# Substitutions in a minibinder against a TetR family regulator

The starting design is an 85-residue minibinder that lays its second helix across a mostly helical face of its target, a TetR family transcriptional regulator from Actinomycetes.

Target sequence: MAPPVALIAHVSNSGHGTRVRLTAEARRAQIVHSAIEVIAEEGYGAATFARIARYAGLASSGLISYHFAEKADLMRAVVTAVFGTAYDAIRPRMDAQHSPSAVLREFILASVEFYAAHPHAIAALTAVRGNLRRPDGRPEFGPEIHEPELAELAGYLHDAQRAGEMVAFDTRVVAVSLRAALDGAALEMSRPGHPDPAHYGRELVRLFGAATGRQTEETCPP

Starting binder: MFDFDDFDDDDDDIDEAFKEFDELFDKIEKLADKLASSDDDDDDDDDDLAEEYNELMSLQPRSYFALVFRYARLKWRRRLRRRRR

Co-folded model of the target and the binder:
Amino acid sequence: MAPPVALIAHVSNSGHGTRVRLTAEARRAQIVHSAIEVIAEEGYGAATFARIARYAGLASSGLISYHFAEKADLMRAVVTAVFGTAYDAIRPRMDAQHSPSAVLREFILASVEFYAAHPHAIAALTAVRGNLRRPDGRPEFGPEIHEPELAELAGYLHDAQRAGEMVAFDTRVVAVSLRAALDGAALEMSRPGHPDPAHYGRELVRLFGAATGRQTEETCPP
Amino acid sequence: MFDFDDFDDDDDDIDEAFKEFDELFDKIEKLADKLASSDDDDDDDDDDLAEEYNELMSLQPRSYFALVFRYARLKWRRRLRRRRR
Repeated sequence: MAPPVALIAHVSNSGHGTRVRLTAEARRAQIVHSAIEVIAEEGYGAATFARIARYAGLASSGLISYHFAEKADLMRAVVTAVFGTAYDAIRPRMDAQHSPSAVLREFILASVEFYAAHPHAIAALTAVRGNLRRPDGRPEFGPEIHEPELAELAGYLHDAQRAGEMVAFDTRVVAVSLRAALDGAALEMSRPGHPDPAHYGRELVRLFGAATGRQTEETCPP
Repeated sequence: MFDFDDFDDDDDDIDEAFKEFDELFDKIEKLADKLASSDDDDDDDDDDLAEEYNELMSLQPRSYFALVFRYARLKWRRRLRRRRR
């Protein structure tokens, strides 16, 4: 994923109350963030360059046109930024784990926590995916964007089966099912009065733990 | 259901995209192998690996979790090989 743009904006200065100088990358990130907020608050159609510039406090929409040739370019950047934020929030918890079951558990838990913590990002992502079209009329970000993820997850589950760490099941079906469950969690967490994210995540971990057979058998006596 | 026009020129673009994806995984594998060969627990080497991993990940935003799962697979296979020694 792209490096966290908030981190880039902070690298230029660590002094006491000194103004942060914005690089071109930091300006680009400000525009993308403002687009996320406008989409989440006012909807996809309201997210014109003029409205986004006004939200961001920019002197004119020309400053946006310098970075993005057309609305579609900015909307692609919104998708990239949301995936980047998800990656930064989720990957470290997965990387800290040393077994397939633990990696899967933390992927689920951190994903649900992310959805609950970033409702505007999820709303913006959902709106762009529902509205942005290729010239041939097909969605720009259709379900196929997850295919590499599903293939690698299915392969990881298969490796766990071969090692005796998980039971027999169709790894593709489970991977697709998990993706669908997480998409459902993102929708649930974006609603007022949503369930407790920690509880929701634990119940998904329980569901997929039962499906893959990792129960209390972590201590297997000789 | 069957469409002859769907399988022509796009196959070359898809194959090239998969080659770039595989090259990123090869780089990640080499980094993971360097970690496996180290007997020292020095955190400086781990910081360098993490930085290069993040740089490689920034090149393929739509493939983020594919790369994370592949990295997890490689780390775990390496761990299993060490236990068999």

Binder F65, V68 and F69 sit in a largely hydrophobic patch that includes target Y87, M94 and F107. Further along, binder R70, R73 and R77 form salt bridges with target E152 or D159, and binder W76 rests against target P100 and Y156.

All structures and binding outcomes here are computed predictions, not measurements. Each variant is compared with its parent, the best design so far.

## V68->K/R70->K/R79->N

Does V68->K/R70->K/R79->N improve binding? No, predicted binding is far worse, and the parent stays.

In the parent, binder V68 touches target Y87, R91 and M94, while binder R70 and R79 meet target E152 and H98, respectively. The variant cannot be placed reliably. Burying a lysine near target R91 is a plausible problem, but that substitution is not tested alone.

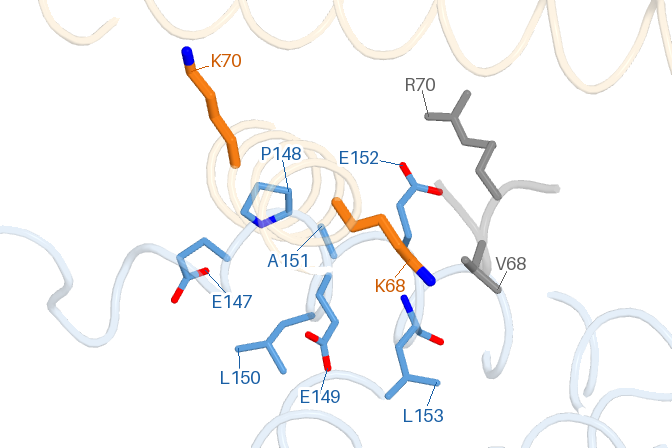
V68->K and R70->K are overlaid on the parent's pose near target E149 and E152, with old side chains gray, new ones orange and target residues blue. Only one of the repeated predictions is pictured each time, with dashes for its possible hydrogen bonds; the description keeps to bonds found in a majority of the models.

## F21->I/F69->L/R70->Y

Would F21->I/F69->L/R70->Y lose grip on the target? Yes, its modelled grip loosens greatly, so it is dropped.

Binder F21 has no stable contact to lose, but F69 lies against target M94 and F107, and binder R70 pairs with target E152. Losing the ring or the charge may matter, though no dependable pose emerges to show which.

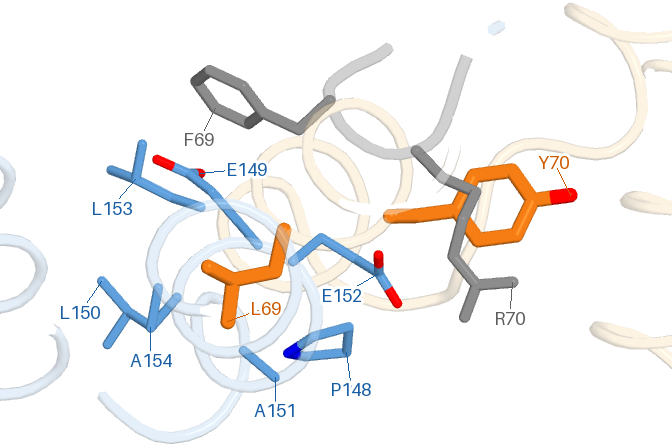
F69->L and R70->Y are overlaid on the parent's pose near target E149, E152 and L153.

## R62->M/L67->H/W76->F

Is R62->M/L67->H/W76->F an upgrade? Yes, a predicted upgrade, and it becomes the parent.

Binder R62 only grazes target I145, whereas methionine settles against target F83 and F141, rings that suit a flexible nonpolar chain. Binder F76 keeps the tryptophan's partners, and position 67 still has none. The pose also shifts, so the methionine's share is uncertain.

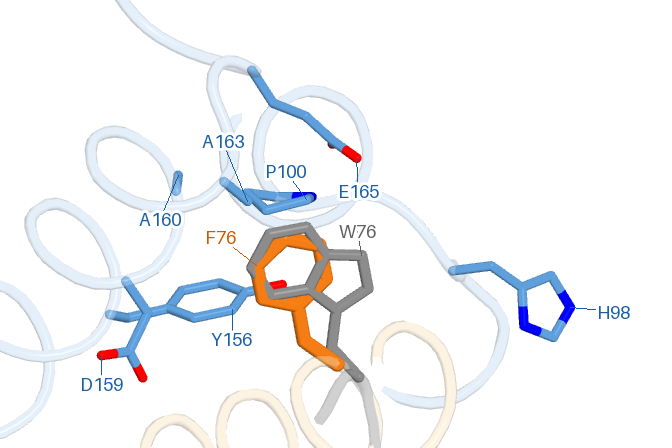
W76->F is shown with target P100, Y156, D159 and E165.

## F18->E/A50->R

Does F18->E/A50->R retain less affinity than the parent? No, it is predicted to hold more, and it is carried forward.

Binder position 18, previously unengaged, now forms a salt bridge with target R91, a plausible source of the gain. Binder R50 merely brushes target A69. The pose shifts again, bringing binder F21 onto target Y87 and taking binder M62 off target F83.

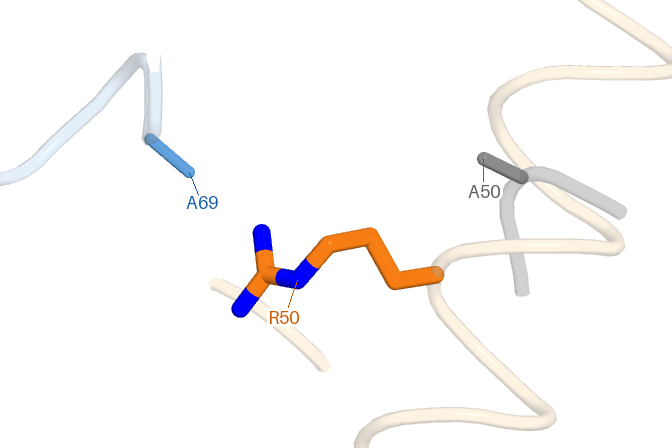
A50->R is shown near target A69, with the old binder overlaid on the new pose.

## F25->R/S63->L/R70->K

Does F25->R/S63->L/R70->K make the design bind better? Yes, computed binding goes up, giving a new parent.

Local contacts explain little. Binder position 25 trades a faint touch on target H10 for faint ones on Y87 and D88, binder position 63 stays unengaged, and lysine keeps the arginine's contact with target E152. The benefit may arise elsewhere, such as a new salt bridge between binder D33 and target R28.

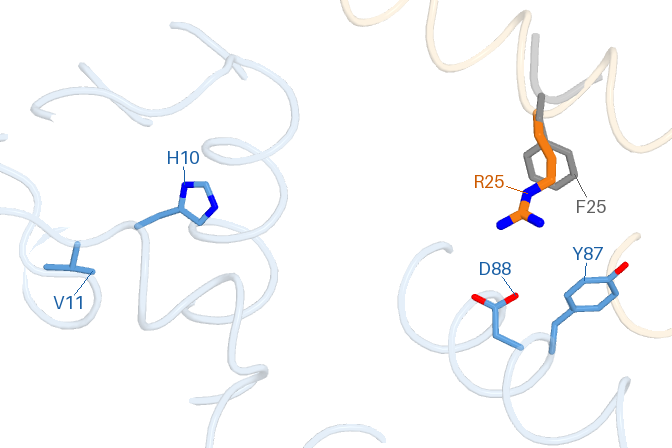
F25->R is shown with target H10, V11, Y87 and D88.

## S37->K/A72->I/R73->W

Would S37->K/A72->I/R73->W loosen the binder's grip? Yes, a looser grip is predicted, and the parent stands.

Tryptophan hydrogen-bonds to target D159 but gives up the arginine's salt bridges to target E152 and D159, a likely cost. Isoleucine exchanges the alanine's contact with target Y156 for M94, D95 and V103. Binder K37 finds no lasting partner.

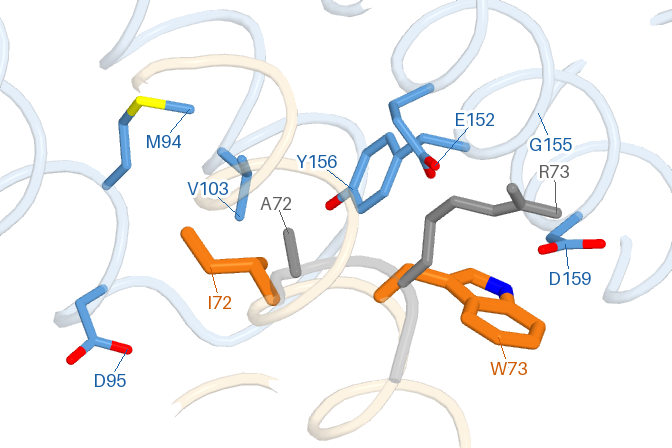
R73->W and A72->I are shown with target M94, D95, E152, Y156 and D159.

## F21->Y/R25->I/Q60->R/R73->K

Is F21->Y/R25->I/Q60->R/R73->K an upgrade? No, it is a large predicted downgrade and is discarded.

Binder K73 keeps the salt bridge to target E152 but not to D159, perhaps because lysine lacks arginine's broad charged group. Binder Y21 hardly reaches target Y87, binder I25 is unengaged, and binder position 60 stays on target T80. Several substitutions may share the blame.

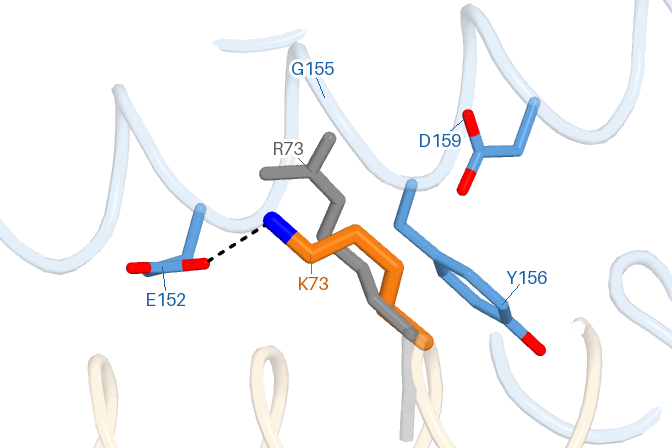
R73->K is shown with target E152, G155, Y156 and D159.

## F21->L/A32->Y/F69->W

Does F21->L/A32->Y/F69->W retain less affinity than the parent? Yes, its predicted affinity is lower, so it is not kept.

Binder W69 adds target V103, L104 and Y156 while leaving E149. Binder L21 stays on target Y87, and binder Y32 gains a hydrogen bond to target H67. However, the salt bridge from binder D33 to target R28 disappears, suggesting that added bulk may disturb the existing fit.

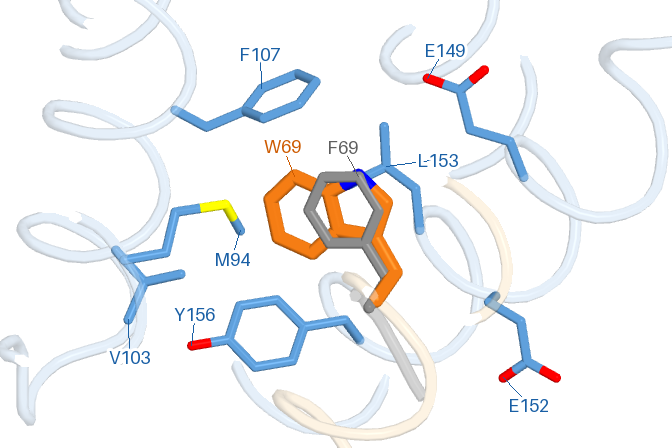
F69->W is shown with target M94, V103, F107, L153 and Y156.

## E51->K/F76->Y/R79->S

Does E51->K/F76->Y/R79->S improve binding? No, modelled binding stays about the same, and the parent is retained.

Tyrosine keeps most of the phenylalanine's packing and hydrogen-bonds to target E165, a bond that may simply replace one with water. Serine loses the arginine's faint touch on target H98, and binder position 51 remains out of contact.

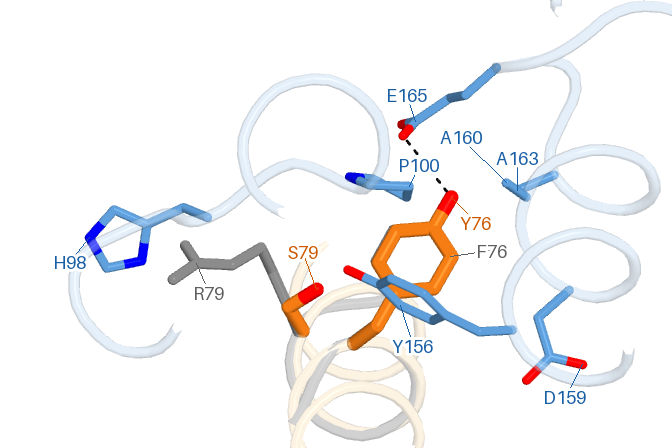
F76->Y and R79->S are shown with target H98, P100, Y156 and E165.

## D11->T/Y64->F/F69->I

Would D11->T/Y64->F/F69->I lose grip on the target? Yes, its grip is expected to loosen, and it is set aside.

Binder I69 reaches target Y156 but loses M94, F107 and E149. Binder F64 keeps the tyrosine's partners and adds target T80, while binder position 11 stays unengaged. The salt bridge between binder D33 and target R28 also goes, so the loss cannot be pinned on isoleucine.

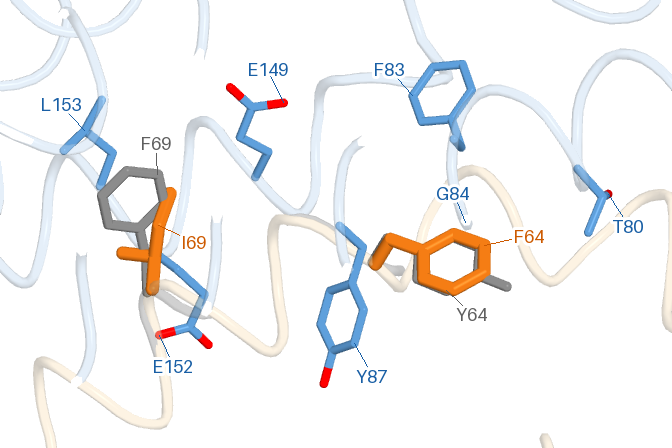
F69->I and Y64->F are shown with target T80, F83, Y87, E152 and L153.

## E18->Q/D33->Y/F65->W

Is E18->Q/D33->Y/F65->W an upgrade? No, a computed downgrade that leaves the parent in place.

Glutamine reduces the salt bridge with target R91 to a hydrogen bond, and tyrosine gives up the one with target R28 to lean on target R21. Binder W65 touches the same residues as F65. The lost charge pairs are a likely cause, although tryptophan's bulk could contribute.

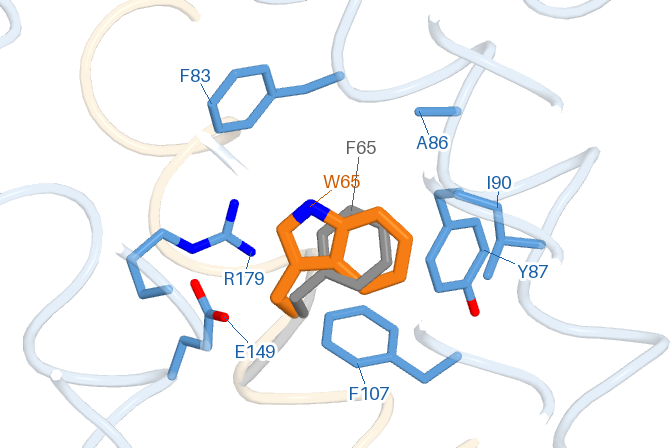
F65->W is shown with target A86, Y87, I90, F107 and E149.

## S58->V/P61->A/V68->A/A72->N

Does S58->V/P61->A/V68->A/A72->N retain less affinity than the parent? No, it is predicted to hold more and takes over as parent.

Valine trades the serine's hydrogen bond with target E140 for packing against R76 and F141. Asparagine stays on target Y156, reaches V103 and hydrogen-bonds to D95. Both new alanines touch less of the target than their predecessors, but removing proline may steady the binder's helix. No single substitution can be credited.

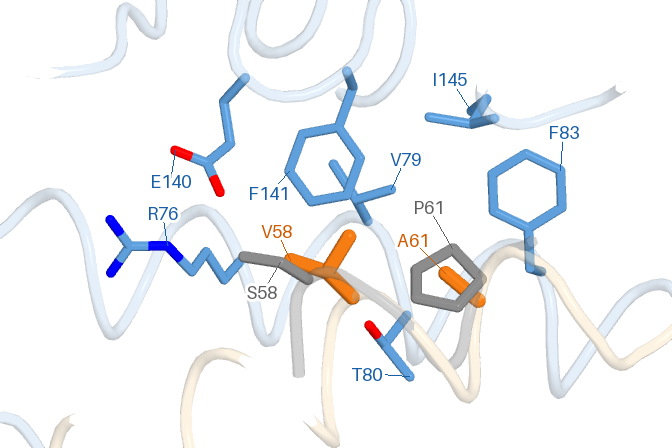
P61->A and S58->V are shown with target R76, T80, E140 and F141.

## A32->I/D33->K/A61->T/Y64->F

Does A32->I/D33->K/A61->T/Y64->F make the design bind better? No, predicted binding is about level, so the parent stays.

Lysine forfeits the salt bridge with target R28, though binder I32 still rests on that residue. Threonine adds a hydrogen bond to target T80 and packing against F83 and F141, and binder F64 again adds target T80. Gains and losses may cancel.

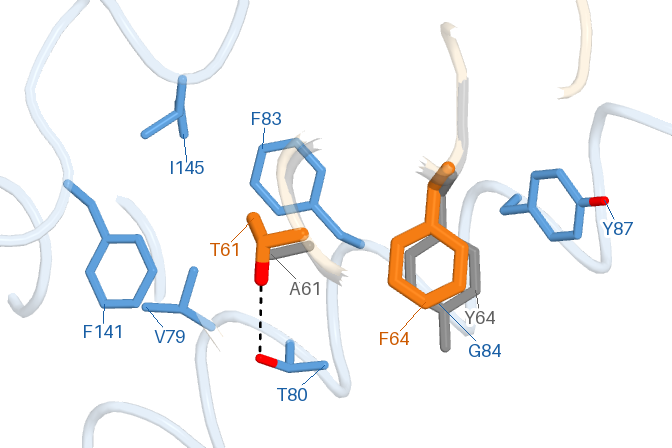
Y64->F and A61->T are shown with target T80, F83, Y87 and F141.

## K27->R/D43->S/F69->I

Would K27->R/D43->S/F69->I lose grip? No, its modelled grip is about the same, and the parent is kept.

Binder positions 27 and 43 remain unengaged. Isoleucine again loses target M94 and F107, while binder R83 gains a salt bridge to target E165. Either that compensates, or this parent does not depend on a ring at position 69.

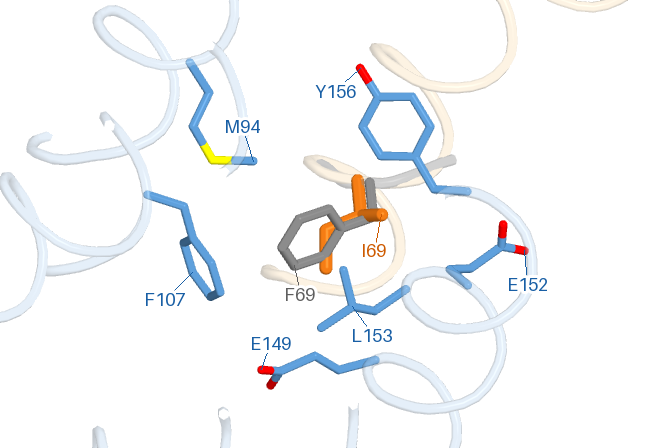
F69->I is shown with target M94, F107, E152, L153 and Y156.

## F2->Y/F65->E/K75->L

Is F2->Y/F65->E/K75->L an upgrade? No, it is a predicted downgrade and is not adopted.

Glutamate abandons the phenylalanine's packing with target A86, Y87, I90 and F107. It hydrogen-bonds to target H146 but sits near target E149, where like charges probably repel. Leucine also loses the lysine's hydrogen bond to the backbone of target D95, and binder position 2 loses a glancing contact with target R162.

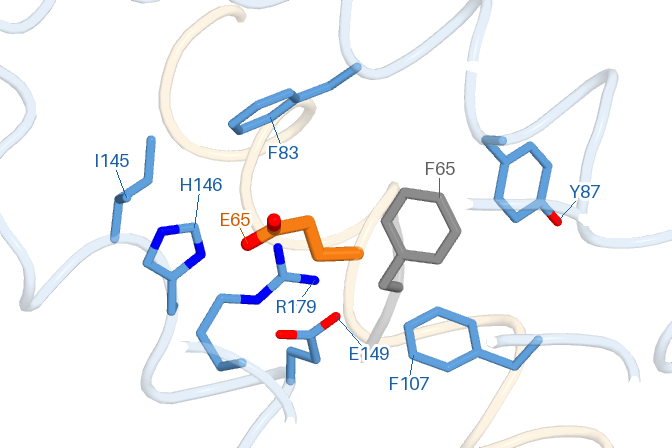
F65->E is shown with target F83, Y87, F107, H146 and E149.

## The best design and what the target favors

The best design is the variant made by S58->V/P61->A/V68->A/A72->N, which inherits R62->M/L67->H/W76->F, F18->E/A50->R and F25->R/S63->L/R70->K. It is predicted to bind far better than the start, with a confidently modelled interface.

Final binder: MFDFDDFDDDDDDIDEAEKEFDELRDKIEKLADKLASSDDDDDDDDDDLREEYNELMVLQAMLYFAHAFKYNRLKFRRRLRRRRR

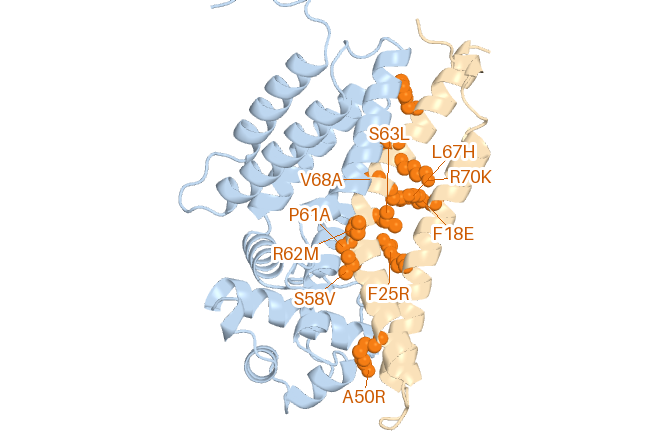
The final complex shows the target in pale blue and the binder in pale orange, with side chains that differ from the start as orange spheres.

Because substitutions come in groups, preferences at single positions are inferences. The predictions favor a nonpolar core on the binder's second helix: rings at 64 and 65, a small side chain at 68 and a hydrophobic one at 69, facing target F83, Y87, M94 and F107. Binder V58 and M62 extend that surface, and phenylalanine or tyrosine at 76 covers target P100 and Y156.

Around this core, they favor matched polar partners: binder R73 with target E152 and D159, binder E18 with target R91, and binder N72 and K75 with target D95. The pairing of binder D33 with target R28 appears more replaceable. They argue against putting charge at binder positions 65 or 68, replacing R73, and assuming that a bulky tryptophan in the core will help.